Our target is a bacterial protein, the HicB-like antitoxin of toxin-antitoxin system domain-containing protein.

Here is the target sequence: MSKLLKYTVILEKGTSSYGAYVPDLPGCVAVGETKEEVLQLIQEAISFHLEDLQESGQPIPQPTSTSEIVTLSI

And here is the starting minibinder: SRFTKAEIDFAKAFVNEVRRFVKKGVNLTYDKLKRMLETAFRDGSAEAMLEVIKERKKQLEPKVYKMMVEITEDYIKRVNQ

Backbone model:
Amino acid sequence: MSKLLKYTVILEKGTSSYGAYVPDLPGCVAVGETKEEVLQLIQEAISFHLEDLQESGQPIPQPTSTSEIVTLSI
Amino acid sequence: SRFTKAEIDFAKAFVNEVRRFVKKGVNLTYDKLKRMLETAFRDGSAEAMLEVIKERKKQLEPKVYKMMVEITEDYIKRVNQ
């Protein structure tokens, strides 16, 4: 690898699958049956997404999104 | 063009991603594909997506194509109510 980029990935657990998306890369999504599988697939999807942007001459979005966990007592 | 370049490029990237998942042997069931598409629709145009899916019919496995069209058309109907 010639450089390191760190994108935030959001996981959505469903009844029979996990979904993942990347807030800073609209349209970059993955789905898998397990958390481990979807994390591997989203990493590959990010790589392909960035290649597509470069090939089309589009700028690579910089990673600006973060996530936080907010705990509520209910 | 009815859609912007950004909308079309978004849809093309998504379809390429689906093709790569199929090539890698990911079993894209209806529910998995629906989850992917509905996540994408949060930021992209479902109508632009349908156009690109139909343009790329020959690049998609027939079963995957059919599911993508159905899911996308159903979403468009719900949003347009």

Every structure and every change in binding that I describe was predicted by a computer model, and none was measured.

The first trial was K32D, and the binder bearing it was predicted to stick to the target worse than the starting design. K32, on the binder's second helix, had rested against the target's V31 and E33 and made a salt bridge with E33. The mutant could not be placed with confidence, so we can only infer that aspartate turned attraction into repulsion. The starting sequence remained the working design.

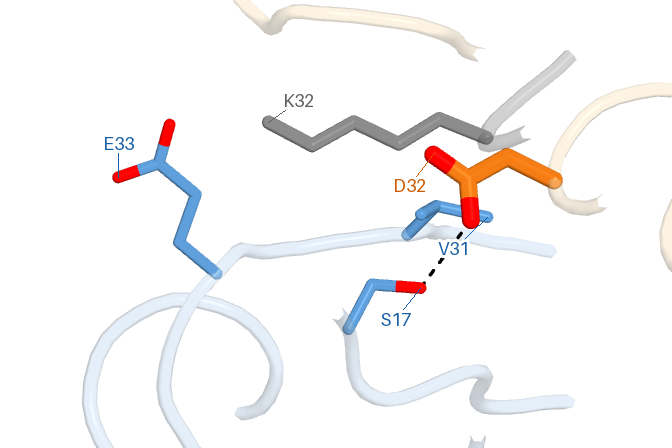
K32D is shown near target S17, V31 and E33, with the old side chain in gray, the new one in orange and the target's residues in blue. Only one of the repeated predictions is pictured each time, with dashes for its possible hydrogen bonds; some don't hold up in repeat predictions, and the text doesn't count them.

Next came D43Q, which, put simply, made the modelled binder stick far more tightly. On the second helix, the aspartate had touched target P26, whereas glutamine lay against target Y21. Elsewhere, binder R20, F21 and R35 gained contacts with target E51, F48 and V31, respectively, while binder V26 left target L41. Shedding a negative charge may have let the binder settle better on this acidic target. D43Q entered the working design.

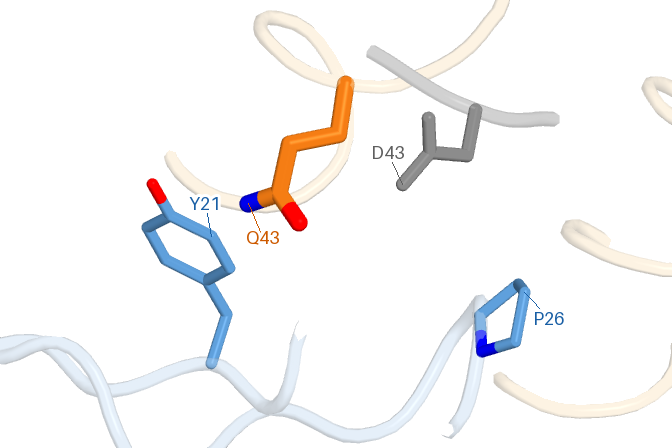
D43Q is shown with target Y21 and P26.

With E17G and F21M applied together, predicted binding was roughly maintained. Both sit on the binder's first helix. Glycine gave up the glutamate's hydrogen bonds to target H49 and the V29 backbone, and methionine only grazed the patch around target A45 and F48 where phenylalanine had packed. These losses don't explain the even result, although one mutation may have offset the other. Neither was kept.

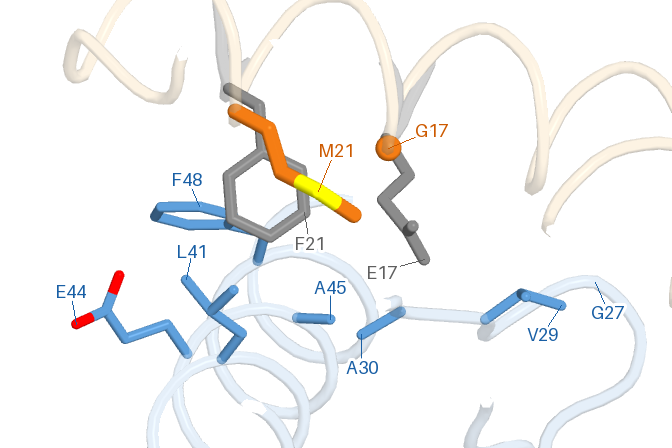
E17G and F21M appear with target V29, A30, L41, A45 and F48.

When the E17I variant was set against the working design, its computed binding was superior. Isoleucine could not make the glutamate's hydrogen bonds, and instead nestled against target C28 and A45. I infer that those bonds had not repaid the cost of tucking a charge into a largely nonpolar spot. E17I was carried forward alongside D43Q.

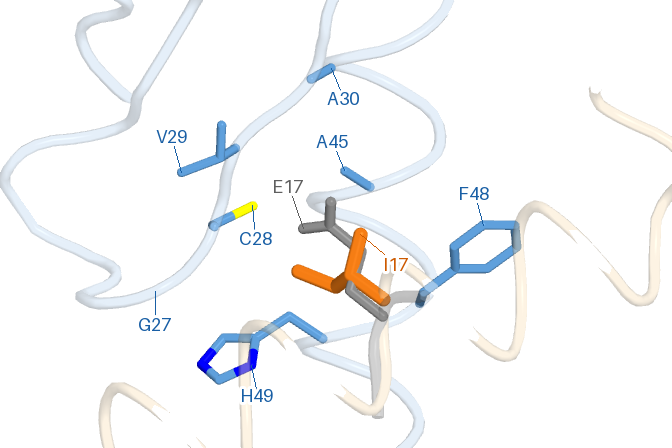
E17I is shown among target C28, V29, A45 and H49.

With R35M, the modelled complex stayed about as stable as before. On the second helix, arginine had hydrogen-bonded to the target's S17 and E12 backbone and leaned on its V31. Methionine lay along target E12, G14, Y18, G19 and V31, so polar contacts were traded for packing with no clear profit. The working design kept its arginine.

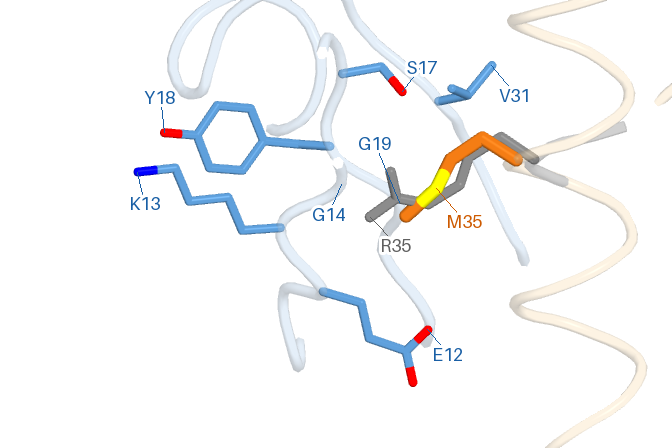
R35M is shown beside target E12, G14, S17, Y18, G19 and V31.

In the F14V variant, predicted recognition of the target was about equal to that of the working design. Valine, on the first helix, covered target G27 and V29 just as phenylalanine had, although binder T39 slipped off V29. Apparently a smaller hydrophobic side chain could do the ring's job. The mutation was not taken up.

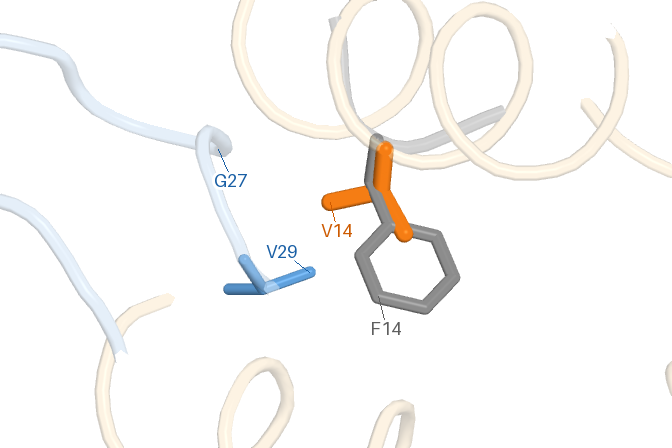
F14V appears with target G27 and V29.

The binder bearing I17K was expected to hold the target less well than the working design. Lysine still met target C28 and A45, and it also reached F48 and hydrogen-bonded to H49, while binder F14 lost touch with target G27. Notice that a longer reach brought no benefit, probably because it meant partly burying a charge again. Isoleucine stayed.

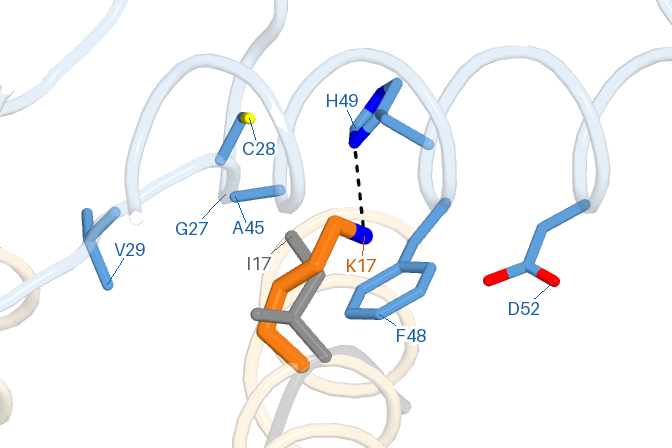
I17K is shown among target C28, A45, F48 and H49.

In short, R35S left the binder sticking much as before in the model. Serine kept the contact with target V31 but none of the arginine's hydrogen bonds, and binder T39 lost its own bond to target E12. Taken with the methionine result, this suggests that those bonds contributed little, as is common where water competes for the same partners. The working design was unchanged.

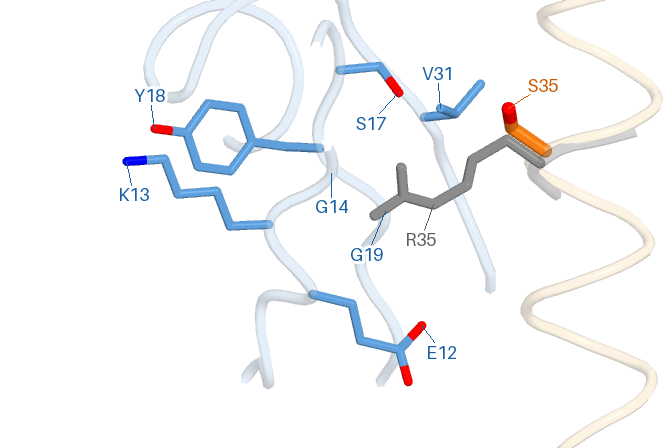
R35S is shown with target E12, S17 and V31.

With F14Q applied, predicted binding was sharply reduced. Glutamine only brushed target G27 and V29, where both phenylalanine and valine had sat snugly. The hydrogen bond from binder T39 to target E12 also went, but that loss had been tolerated with R35S. The likelier cause was a polar amide facing a nonpolar surface, and phenylalanine was retained.

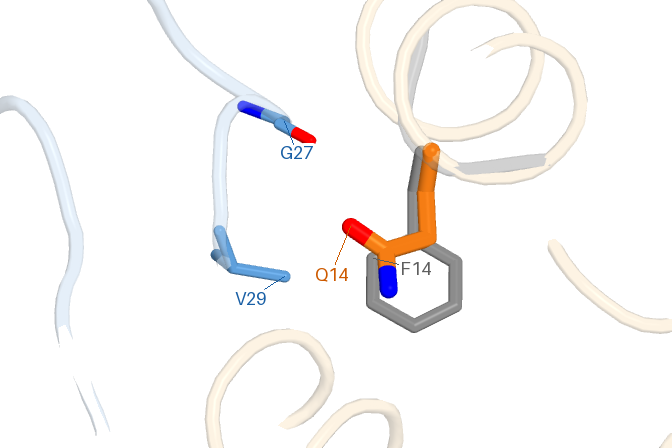
F14Q is shown next to target G27 and V29.

The variant combining F10Y and I17K was compared with the working design, and its computed binding was practically indistinguishable. Tyrosine, on the first helix, lay on target P26 and G27 as phenylalanine had, and lysine repeated its earlier contacts, including the hydrogen bond to target H49. Since I17K alone had done worse, tyrosine may have compensated, but the contacts don't show how. The pair was set aside.

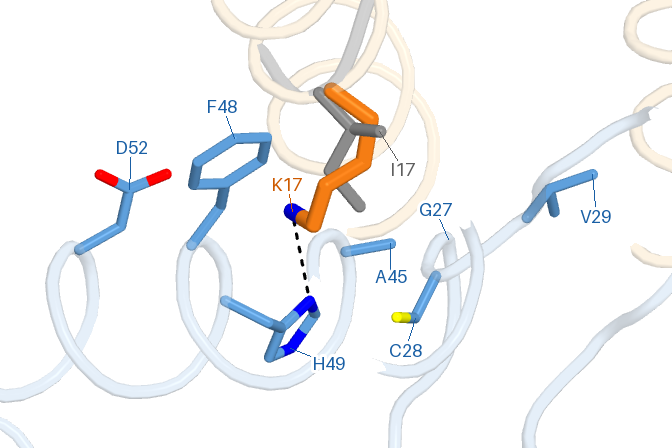
I17K, one mutation of this pair, appears with target C28, A45, F48 and H49.

With F21R, the modelled complex weakened greatly. The binder's phenylalanine had filled a hydrophobic patch formed by target A30, L41, A45 and F48. Of those, arginine held on only to L41, adding a hydrogen bond to its backbone and a salt bridge to target E44. Binder M36 also came away from target V29 and A30. The polar links seem to have been a poor exchange for the ring, which stayed in the working design.

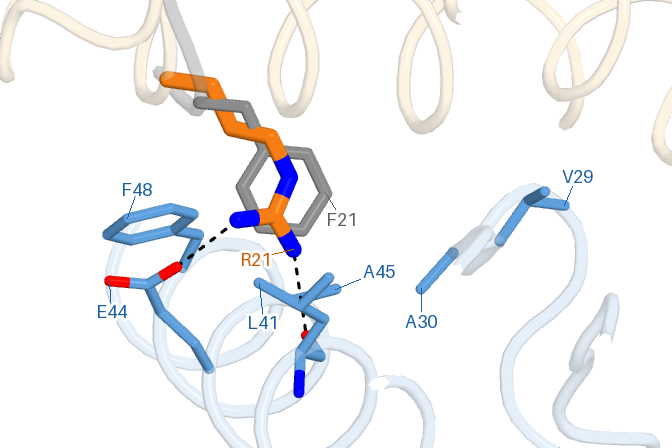
F21R is shown among target A30, L41, E44, A45 and F48.

In the variant with I17Y and R35I, predicted recognition was far poorer than in the working design. No reliable bound arrangement emerged, so there are no new contacts to describe. Binder position 35 had tolerated other mutations, which makes me suspect that tyrosine was too bulky for the space by target C28 and A45. Neither mutation was tried alone, however, and neither was kept.

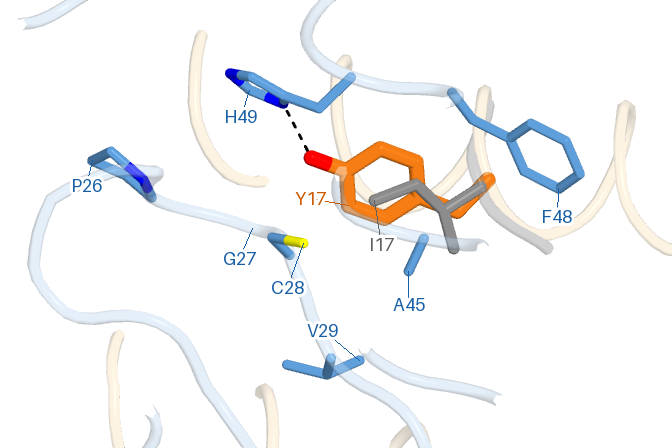
I17Y is shown near target C28, V29, A45, F48 and H49.

The binder bearing F14H and F21Y was predicted to stick far worse than the working design. Histidine still lay against target G27 and V29. Tyrosine touched target L41 and F48 and hydrogen-bonded to the L41 backbone, but lost the phenylalanine's contacts with A30 and A45. Each mutation brought a polar group to a hydrophobic site, so either or both could have been responsible. Both phenylalanines stayed.

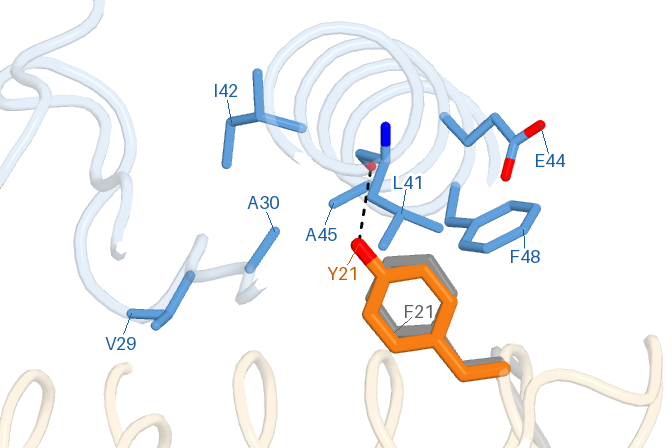
F21Y appears with target A30, L41, A45 and F48.

Put simply, T39I and R42K together made the modelled binder stick more tightly. On the second helix, isoleucine dropped the threonine's hydrogen bond to target E12, kept its contacts with target Y21 and V29, and added G19. Lysine preserved the arginine's salt bridge to E12. Fuller hydrophobic coverage of the target's strands is a plausible reason, though this trial cannot divide the credit. Both mutations joined the working design.

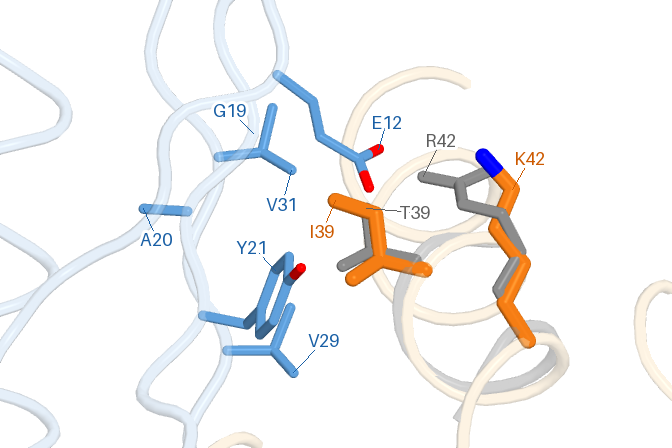
T39I and R42K are shown with target E12, G19, Y21 and V29.

With F21V applied, binding was predicted to be reduced. Valine reached only target F48, leaving behind the ring's contacts with A30, L41 and A45. The same swap had been tolerated at binder position 14, so at position 21 size appears to matter as well as hydrophobic character. The working design kept phenylalanine.

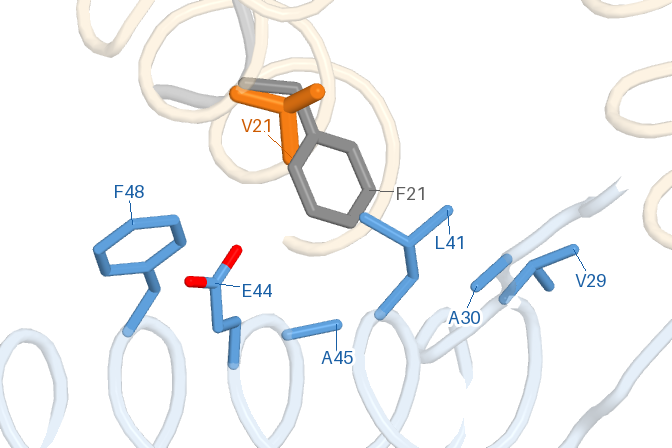
F21V is shown beside target A30, L41, A45 and F48.

The F21E variant was set against the working design, and its computed binding was far inferior. Glutamate made only glancing contact with target L41, and over on the second helix, binder K32 lost its salt bridge to target E33. An acid probably suited this greasy patch badly, especially with the target's own E44 nearby. The mutation was dropped.

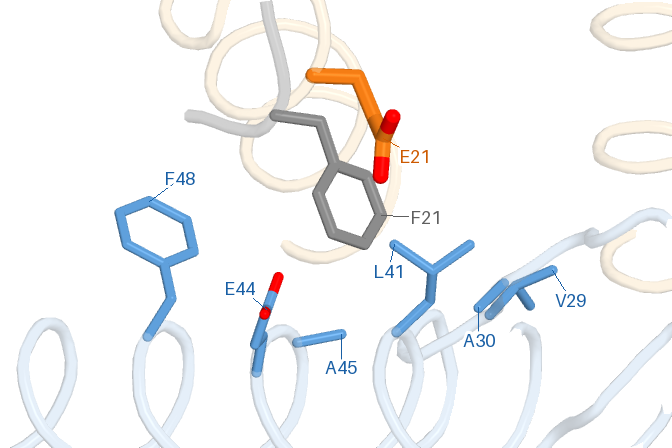
F21E is shown with target L41, E44, A45 and F48.

With N16Y, the modelled complex held together about as before. Asparagine, on the first helix, had scarcely reached target D52, whereas tyrosine rested against both F48 and D52. Meanwhile binder R20 lost its salt bridge to D52, and binder A13 lifted off target G27. The gains and losses may have cancelled, and asparagine stayed.

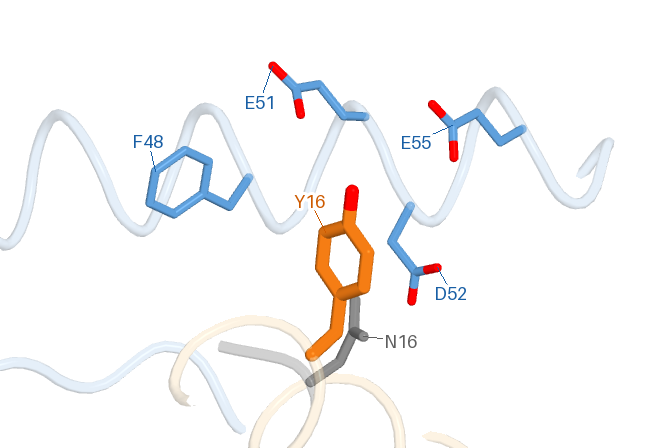
N16Y appears near target F48, E51, D52 and E55.

In the F10L variant, predicted recognition roughly matched that of the working design. Leucine covered the target's loop at P26 and G27 as phenylalanine had, while other contacts came and went around the interface. An aromatic ring therefore seems dispensable at this binder position. The mutation was not carried forward.

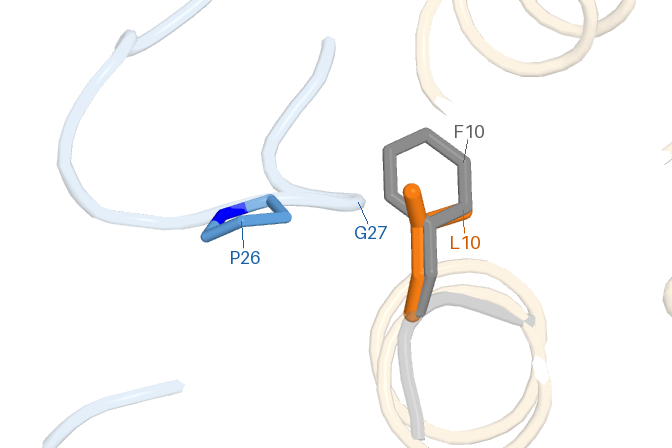
F10L is shown with target P26 and G27.

The binder bearing Q43R was expected to stick about as well as the working design. Arginine kept the glutamine's contact with target Y21 and added a hydrogen bond to it, while binder K42 lost its salt bridge to target E12. That a neutral and a positive residue fared alike fits the idea that the aspartate's negative charge had been the handicap. Glutamine remained.

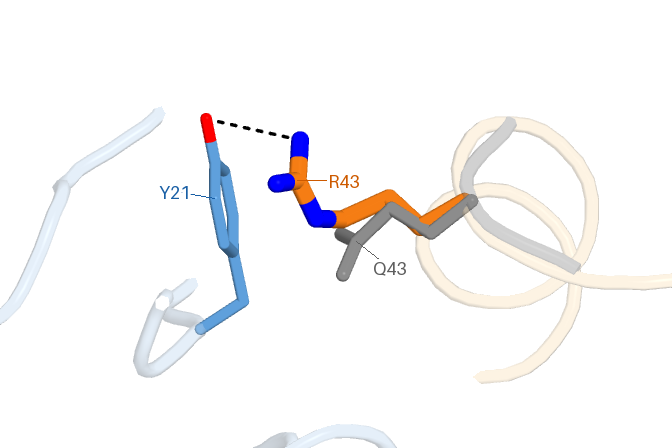
Q43R is shown next to target Y21.

The best design in the series thus carried E17I, T39I, R42K and D43Q. It was predicted to bind far better than the start, and its interface was modelled with confidence.

Here is its sequence: SRFTKAEIDFAKAFVNIVRRFVKKGVNLTYDKLKRMLEIAFKQGSAEAMLEVIKERKKQLEPKVYKMMVEITEDYIKRVNQ

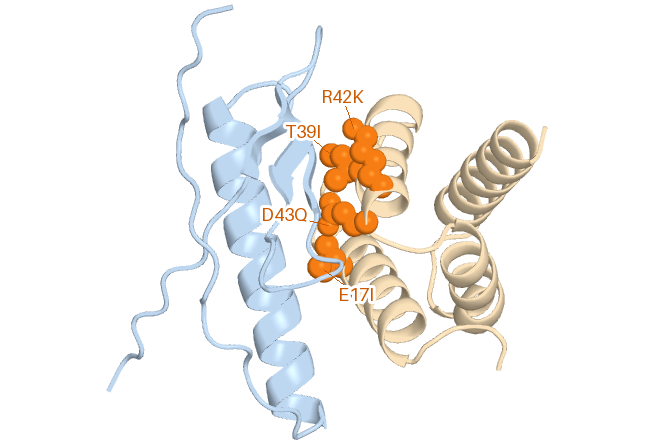
The whole final complex is shown with the target in pale blue, the binder in pale orange and the side chains that differ from the start as orange spheres.

So what does this target want from a binder? On the first helix, the predictions favor a hydrophobic face anchored by F21, whose ring spans target A30, L41, A45 and F48. A smaller residue there was worse, and a charge of either sign was far worse. They favor isoleucine at binder position 17, against target C28 and A45, over glutamate or lysine. Binder positions 10 and 14, covering target P26, G27 and V29, look more forgiving of size, since leucine served at 10 and valine at 14.

On the second helix, the predictions favor the pair I39 and K42, with the first lying on the target's strands and the second meeting its E12. They also favor lysine at binder position 32, opposite target E33, and glutamine or arginine at 43, against target Y21. Binder position 35 accepted methionine or serine, and position 16, back on the first helix, accepted tyrosine. Binder A13, R20, K24 and M36 also touch the target, but they were never varied, so their importance is untested.

What the predictions disfavor is aspartate at binder position 32 or 43, a polar side chain such as glutamine at 14, and anything small or charged at 21. Above all, they favor keeping the nonpolar center of the interface well filled over trading that packing for an extra hydrogen bond or salt bridge.